Engineer: What surface does this minibinder cover?

Analyst: It covers a largely nonpolar face of a beta sheet, and that sheet's exposed edge, on an IS200/IS605 family transposase from Bacillota. None of these binders has been made or assayed, so all structures and outcomes are predictions.

Engineer: The target sequence is MDIYQHRRHNKNLLMVHLIFVTKYRKKIVLGDFRDAVKQYLFNTCVKNHWYVKRMETDQDPVHILLQYNPTDSITRIVSILKQHSTYLSWQQHSALLEQHYWKKHVLWSDSYFAASIGTVSQAVIERYIENQG

The starting binder, our first reference, is MEDFFELFEDLFAEFLEIFEEDDDDDIFEKLAELAKKVAKKLKKLLSEDDDGEEEITVELVFSRGDKRKIRVVVR

Here is the predicted structure of the unmutated complex.
């Protein structure tokens, strides 16, 4: 049974593929730090009842396939993932991070990419530029 | 589920290029192109199951930070 047939019969699976990158694209998510970052993100998902289907990292990007709940917003999910992993990374790996981010305790770029699949009767290519407070 | 992840993994380098763009129109153009590629690959997977009448919508969102989002929806 494949995922898209299952989604049709179960209506709306809330799945999102997220990509975010280290600030300035620093290639530091490797070795022990890579394992730690994956663990911080995974634990954050468990704490918030988000089911991680897949998570991959490659020196600066993280991409996550995540099942979330109807009460969640993708913006909030990304914010929580970034905030918690940054905090723990600086608590546990400050020696590494100080070599790359000496002004402030940052880790991730402000940008992110999100992709989701839906089943709707109408589709168009639409452009939206929106401000969020 | 794994098929969805594999689909984006094949296009991963192209998605990463969007993080280097500064102009909203260039970002939209790249997102629209990628959304069509994703939709095409997904429709191919559905036709292999002989279920080609199902309509699937792909939504791609790129956020440039807290205040700006560029969204593309493709079928």
């Amino acid at each position: 049974m494949d995922i898209y047939q299952h989604r049709r019969h179960n209506k709306n699976l809330l799945m999102v593929h997220l990509i975010f990158v280290t600030k300035y694209r620093k290639k530091i998510v490797l070795g022990d730090f890579r394992d730690a970052v994956k663990q911080y993100l995974f634990n954050t998902c468990v704490k918030n009842h988000w089911y991680v289907k897949r998570m991959e990292t490659d020196q600066d990007p993280v991409h996550i396939l995540l099942q979330y709940n109807p009460t969640d917003s993708i913006t909030r999910i990304v914010s929580i993932l970034k905030q918690h992993s940054t905090y723990l990374s600086w608590q546990q790996h400050s020696a590494l991070l100080e070599q790359h981010y000496w002004k402030k305790h940052v880790l991730w770029s402000d940008s992110y990419f999100a992709a989701s699949i839906g089943t709707v009767s109408q589709a168009v290519i639409e452009r939206y530029i929106e401000n969020q407070g | 589920m794994e098929d969805f992840f594999e689909l984006f993994e094949d296009l991963f380098a192209e998605f990463l290029e969007i993080f280097e763009e500064d102009d909203d129109d260039d970002i939209f153009e790249k997102l629209a192109e990628l959304a069509k590629k994703v939709a095409k690959k997904l429709k191919k997977l559905l036709s292999e199951d002989d279920d080609g009448e199902e309509e699937i919508t792909v939504e791609l969102v790129f956020s440039r930070g807290d205040k700006r989002k560029i969204r593309v929806v493709v079928r």

How do they meet?

Analyst: The binder's first helix lies across target H17, I19, H63 and F113, while its first strand pairs with the target's edge strand from Y112 to G118. Each round edits the reference, the best binder so far, and only an improvement replaces it.

Engineer: Round one is R75L, at the binder's C terminus, where arginine rests against target V120. What happens?

Analyst: The predicted effect is neutral. Leucine lies against target Q122 and A123 instead, apparently trading one peripheral contact for another.

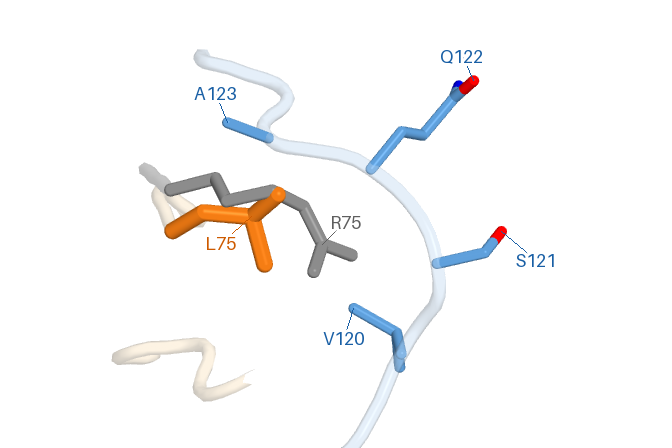
R75L beside target V120, S121, Q122 and A123, with the old side chain gray, the new one orange and target residues blue. Here and below, any dashes link polar atoms that lie close in one sampled model; the discussion ignores those that don't recur across predictions.

Engineer: What about D25E, in the second helix? The aspartate only grazes target R127.

Analyst: The prediction hardly moves. Glutamate keeps the charge and adds reach, but finds no lasting partner.

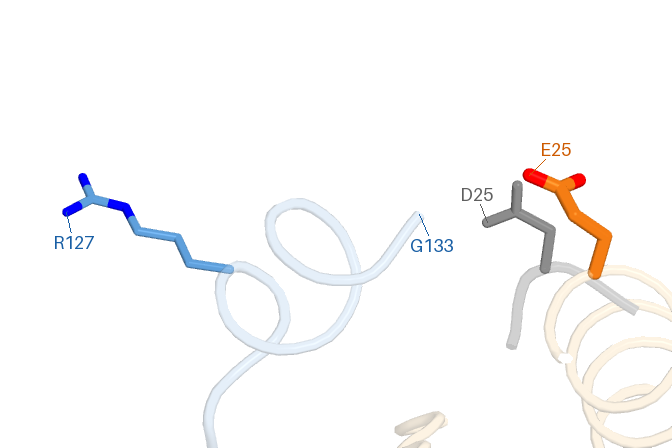
D25E with target R127 and G133.

Engineer: F4S removes a first-helix ring that leans on target I117. How does that fare?

Analyst: It comes out even, so F4 stays. Serine hydrogen bonds to target H17 and the pose shifts. Binder D3 gains a salt bridge to target R54, while binder F19 loses target I19 and Y112, among other changes. Gains and losses may cancel.

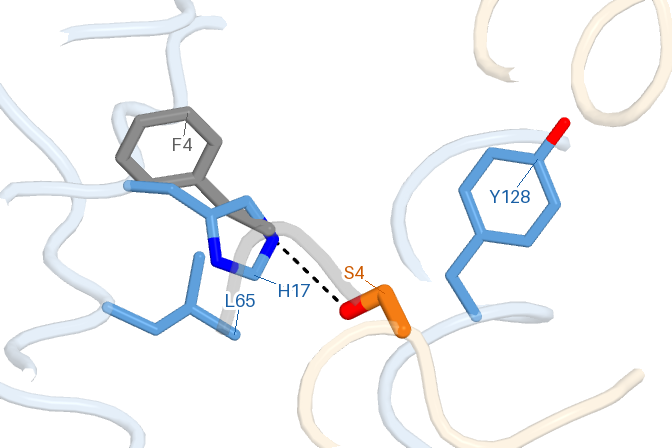
F4S with target H17, L65 and Y128, the old binder laid onto the new pose.

Engineer: And D25Y, replacing the aspartate that brushes target R127?

Analyst: The predicted effect is again neutral. Tyrosine, like glutamate, makes no stable contact, suggesting that this position contributes little.

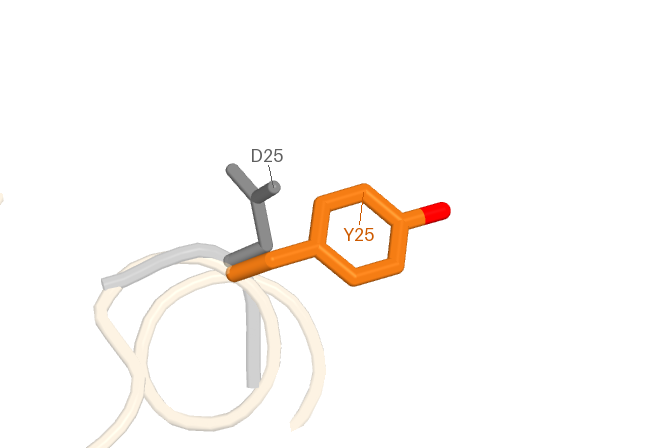
D25Y, with the old binder overlaid on the new pose.

Engineer: R75S puts a small polar residue where arginine meets target V120. Does it matter?

Analyst: Not appreciably, in the prediction. Serine skims target S121, Q122 and A123, and binder V72 picks up target I125. The long terminal side chain seems dispensable.

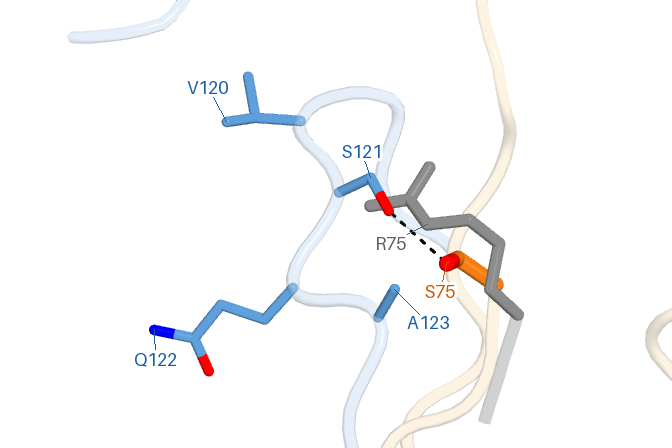
R75S near target V120, S121, Q122 and A123.

Engineer: Round six is K67R, in the second strand, where lysine has no steady partner on the target.

Analyst: Predicted binding is about the same. Arginine just reaches target N131 and Q132, probably too lightly to count.

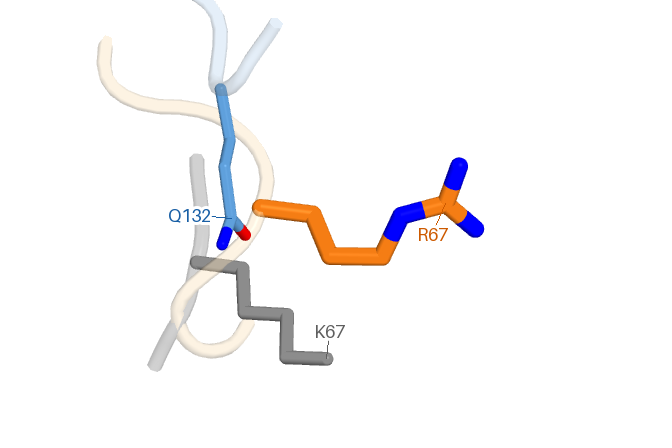
K67R and target Q132, with the old binder laid onto the new pose.

Engineer: What if that unengaged lysine becomes a shorter, uncharged residue, K67N?

Analyst: The design stays level with the reference. Asparagine touches target Q132 and hydrogen bonds to it, but such a bond may merely replace one with water.

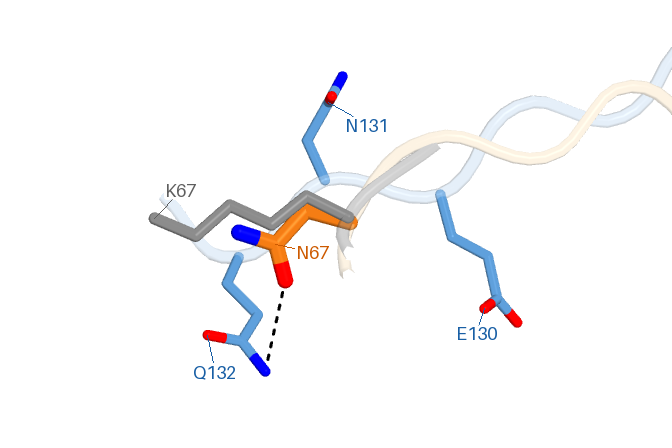
K67N with target E130, N131 and Q132.

Engineer: And reversing the same free lysine's charge with K67E?

Analyst: This too has a neutral predicted effect. The pose shifts, and glutamate holds no target residue. Positive, uncharged and negative side chains all seem acceptable here.

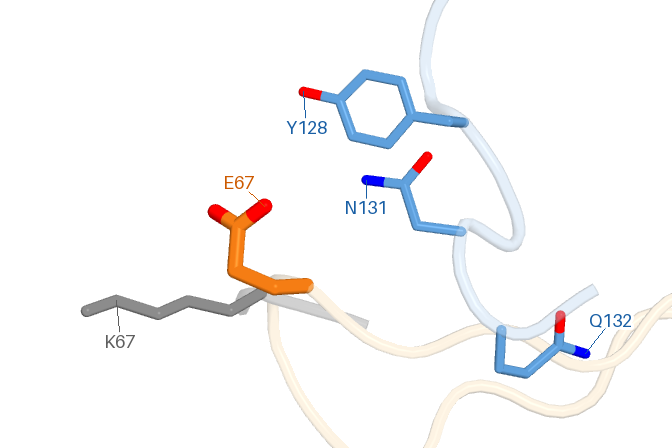
K67E with target Y128, N131 and Q132.

Engineer: F28L changes a second-helix residue that lies against target R127. What follows?

Analyst: No real change is predicted, so the starting design remains the reference. Leucine keeps that contact, which evidently needs no ring.

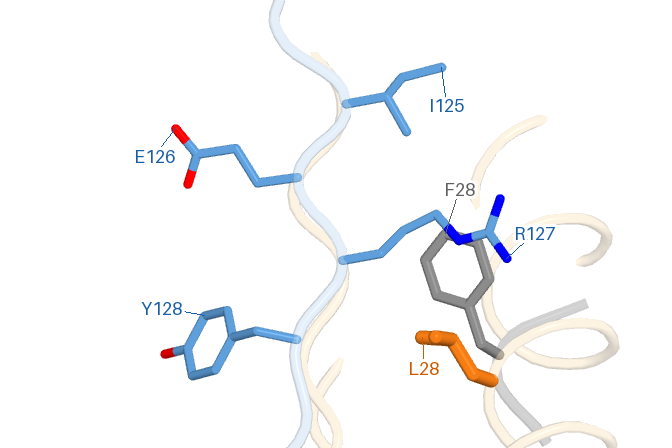
F28L beside target I125, E126, R127 and Y128.

Engineer: Round ten combines F15I and E54I. Binder F15, in the first helix, sits on target I19 and F113, and binder E54, in a loop, grazes target R8.

Analyst: The predicted effect is positive, and both edits enter the reference. Binder I15 keeps the same partners, binder I54 has no stable contact, and binder F4 gains target A115. A compact nonpolar side chain may fit better at position 15, but neither edit can be credited alone.

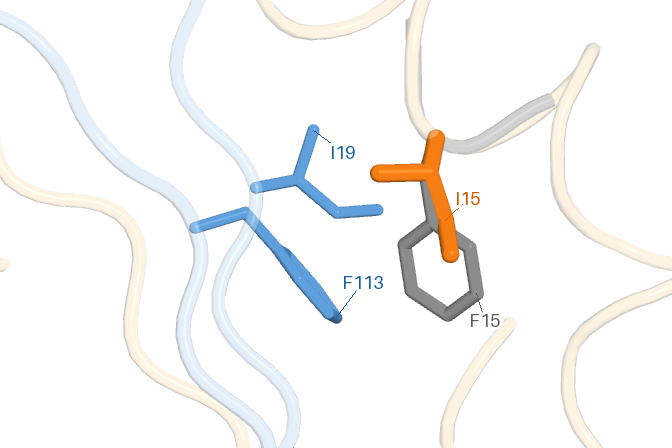
F15I with target I19 and F113.

Engineer: Next come F19L and L60W together. Binder F19, in the first helix, nestles among target I19, F20, V21, S111, Y112 and F113. Binder L60, in the first strand, touches target F113 and A115.

Analyst: The predicted effect is strongly negative, and the pair is dropped. No reliable bound arrangement emerges, so there are no new contacts to describe. Leucine might underfill its site, or tryptophan might crowd the paired strands; this round cannot separate the two.

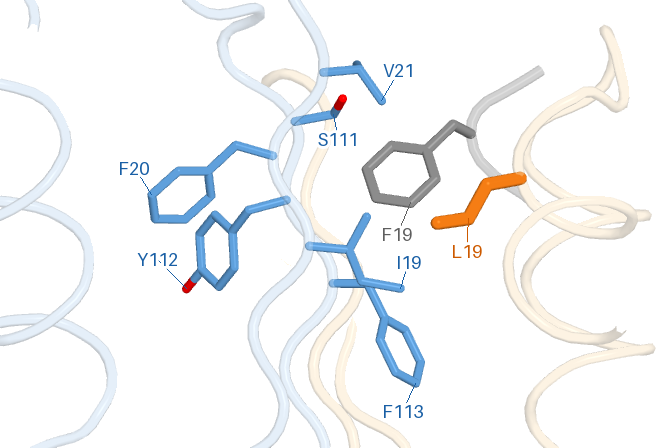
F19L with target I19, F20, V21, S111, Y112 and F113.

Engineer: What about F12H with V61I? Binder F12, in the first helix, contacts target I19, P61 and H63, while binder V61 pairs its backbone with target A114.

Analyst: Together they have a negative predicted effect, and neither is kept. Isoleucine preserves the backbone bond. Histidine touches and hydrogen bonds to target H63 but leaves I19 and P61. A polar ring may suit this greasy patch poorly, though the bulkier isoleucine could also contribute.

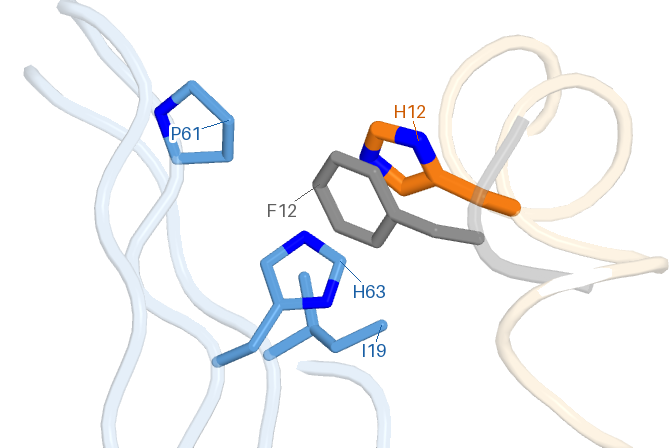
F12H with target I19, P61 and H63.

Engineer: E53A trims a loop residue with no lasting target contact. Any effect?

Analyst: Essentially none is predicted, and the reference stands. Alanine also stays unengaged. Binder K36 gains target I125, and binder E55 gains a backbone bond and packing with target V120, so added contacts alone do not ensure improvement.

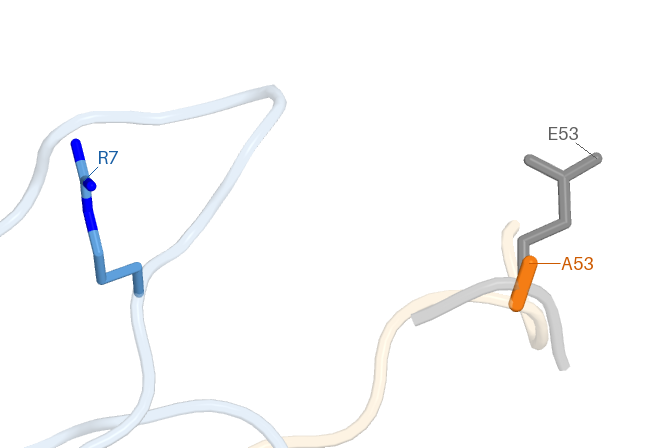
E53A with target R7.

Engineer: Round fourteen pairs F5W with R64N. Binder F5, in the first helix, covers target H17, R54, H63 and L65. Binder R64, in the first strand, brushes target D110 and S111.

Analyst: The predicted effect is negative, so both are discarded. Tryptophan extends to target E56 and I64, asparagine has no steady contact, and the pose shifts. Contacts form at target I117 and G118, but binder F4 loses target A115, binder F12 loses target I19, and binder E9 loses a salt bridge to target R54. The larger ring may displace the helix, although R64N could share the blame.

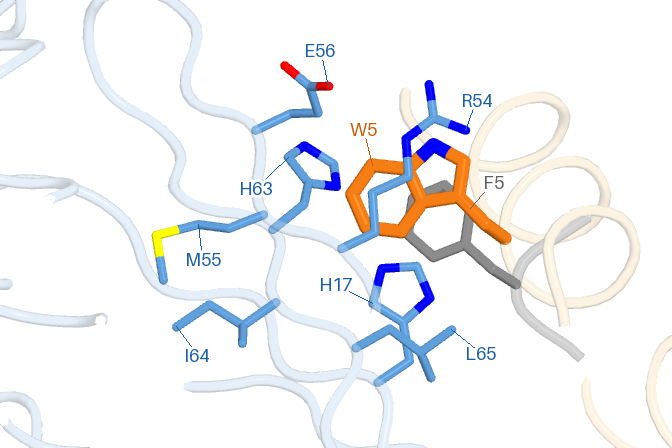
F5W among target H17, R54, E56, H63, I64 and L65.

Engineer: F4S comes up again. In the present reference, binder F4 touches target H17, L65, A115, S116 and I117. How does it go?

Analyst: Here the predicted effect is positive, and F4S joins F15I and E54I. Serine hydrogen bonds to target H17. Binder E9 swaps its salt bridge with target R54 for a hydrogen bond to target H63, and binder L16 reaches target R25. The serine bond also appears in neutral round three, so it is not the whole explanation. This time binder F19 keeps its contacts, perhaps because the intervening edits let the helix settle differently.

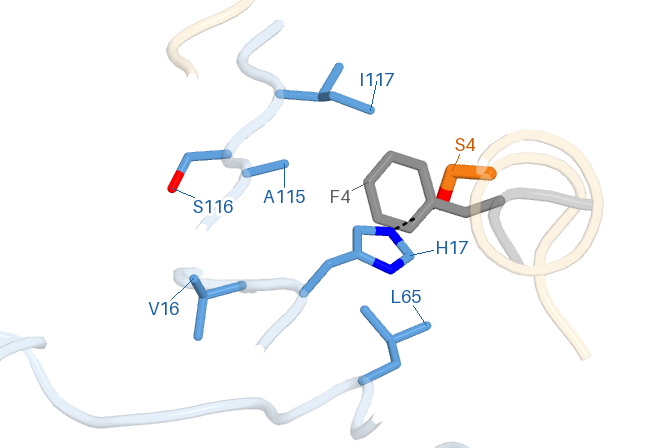
F4S with target H17, L65, A115, S116 and I117.

Engineer: What does F19L do alone, replacing the ring between target I19 to V21 and S111 to F113?

Analyst: Its predicted effect is strongly negative, and phenylalanine stays. Leucine holds target S111, Y112 and F113 but loses I19, F20 and V21. Binder F62 also comes away from target Y112 and F113. The ring seems to bridge the two target strands and support its neighbor. This edit could thus explain round eleven, though that does not clear L60W.

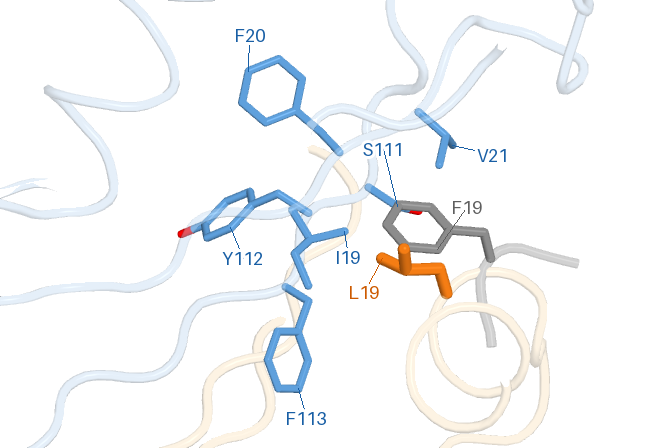
F19L among target I19, F20, V21, S111, Y112 and F113.

Engineer: And F12I, replacing the ring against target I19, P61 and H63?

Analyst: A positive predicted effect makes this the new reference. Isoleucine keeps only target I19, while binder F5 gains target M55 and binder V58 gains target I117. A smaller residue that stays nonpolar and on target I19, unlike histidine, may let its surroundings fit more closely.

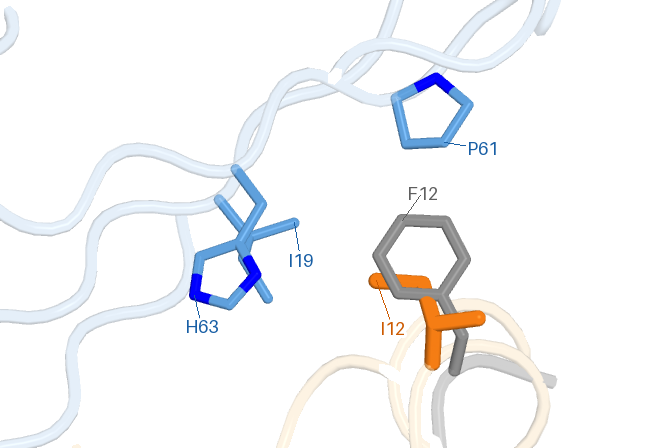
F12I with target I19, P61 and H63.

Engineer: S63D is in the first strand. The serine touches target Y112, pairs with its backbone, and has a backbone hydrogen bond to target S111.

Analyst: The predicted effect is neutral, so serine remains. Aspartate keeps the pairing and adds a hydrogen bond to target Y112, but the bond to S111 goes. Binder V58 loses target I117, and binder G65 loses its backbone bond to target D110, plausibly offsetting the gain.

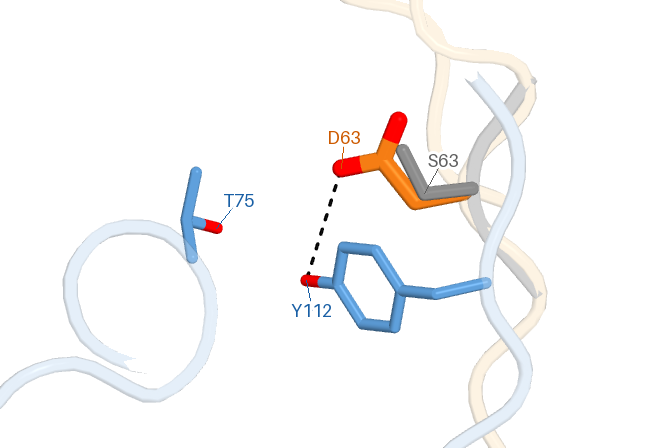
S63D with target T75 and Y112, the old binder laid onto the new pose.

Engineer: Which design is best overall?

Analyst: The one carrying F4S, F12I, F15I and E54I. Against the start, the predicted effect is strongly positive, and the interface is modelled with confidence. Its sequence is MEDSFELFEDLIAEILEIFEEDDDDDIFEKLAELAKKVAKKLKKLLSEDDDGEIEITVELVFSRGDKRKIRVVVR

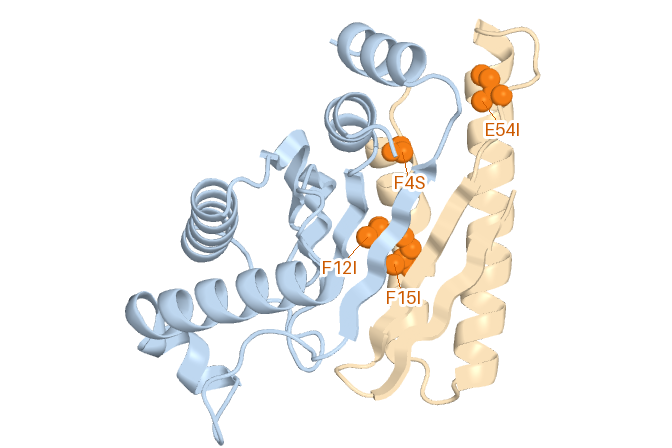
The final complex, with the target pale blue, the binder pale orange and side chains that differ from the start as orange spheres.

Engineer: So what does this target want from a binder?

Analyst: The predictions favor a strand paired along the sheet's edge and a mostly nonpolar helix face over the sheet. Binder T57, E59, V61 and S63 make backbone bonds to target G118, S116, A114 and Y112, while nonpolar binder L31, L34, L60 and F62 gather around target F113.

On the binder's first helix, they favor phenylalanine at 19 to span the target strands, with F5 and F8 retained over target H17. Compact isoleucine suits position 12 against target I19, and possibly position 15, whose edit is never separated from E54I. Serine at 4 helps in the background carrying that pair. Around this core, binder E6, E9 and E20 make polar contacts with target R54, H63 and R25.

Above all, the predictions disfavor shrinking binder F19 to leucine. Histidine at 12 and tryptophan at 5 or 60 are suspect, though each appears only alongside another edit. The edits tried at binder positions 25, 28, 53, 63, 67 and 75 offer little expected gain.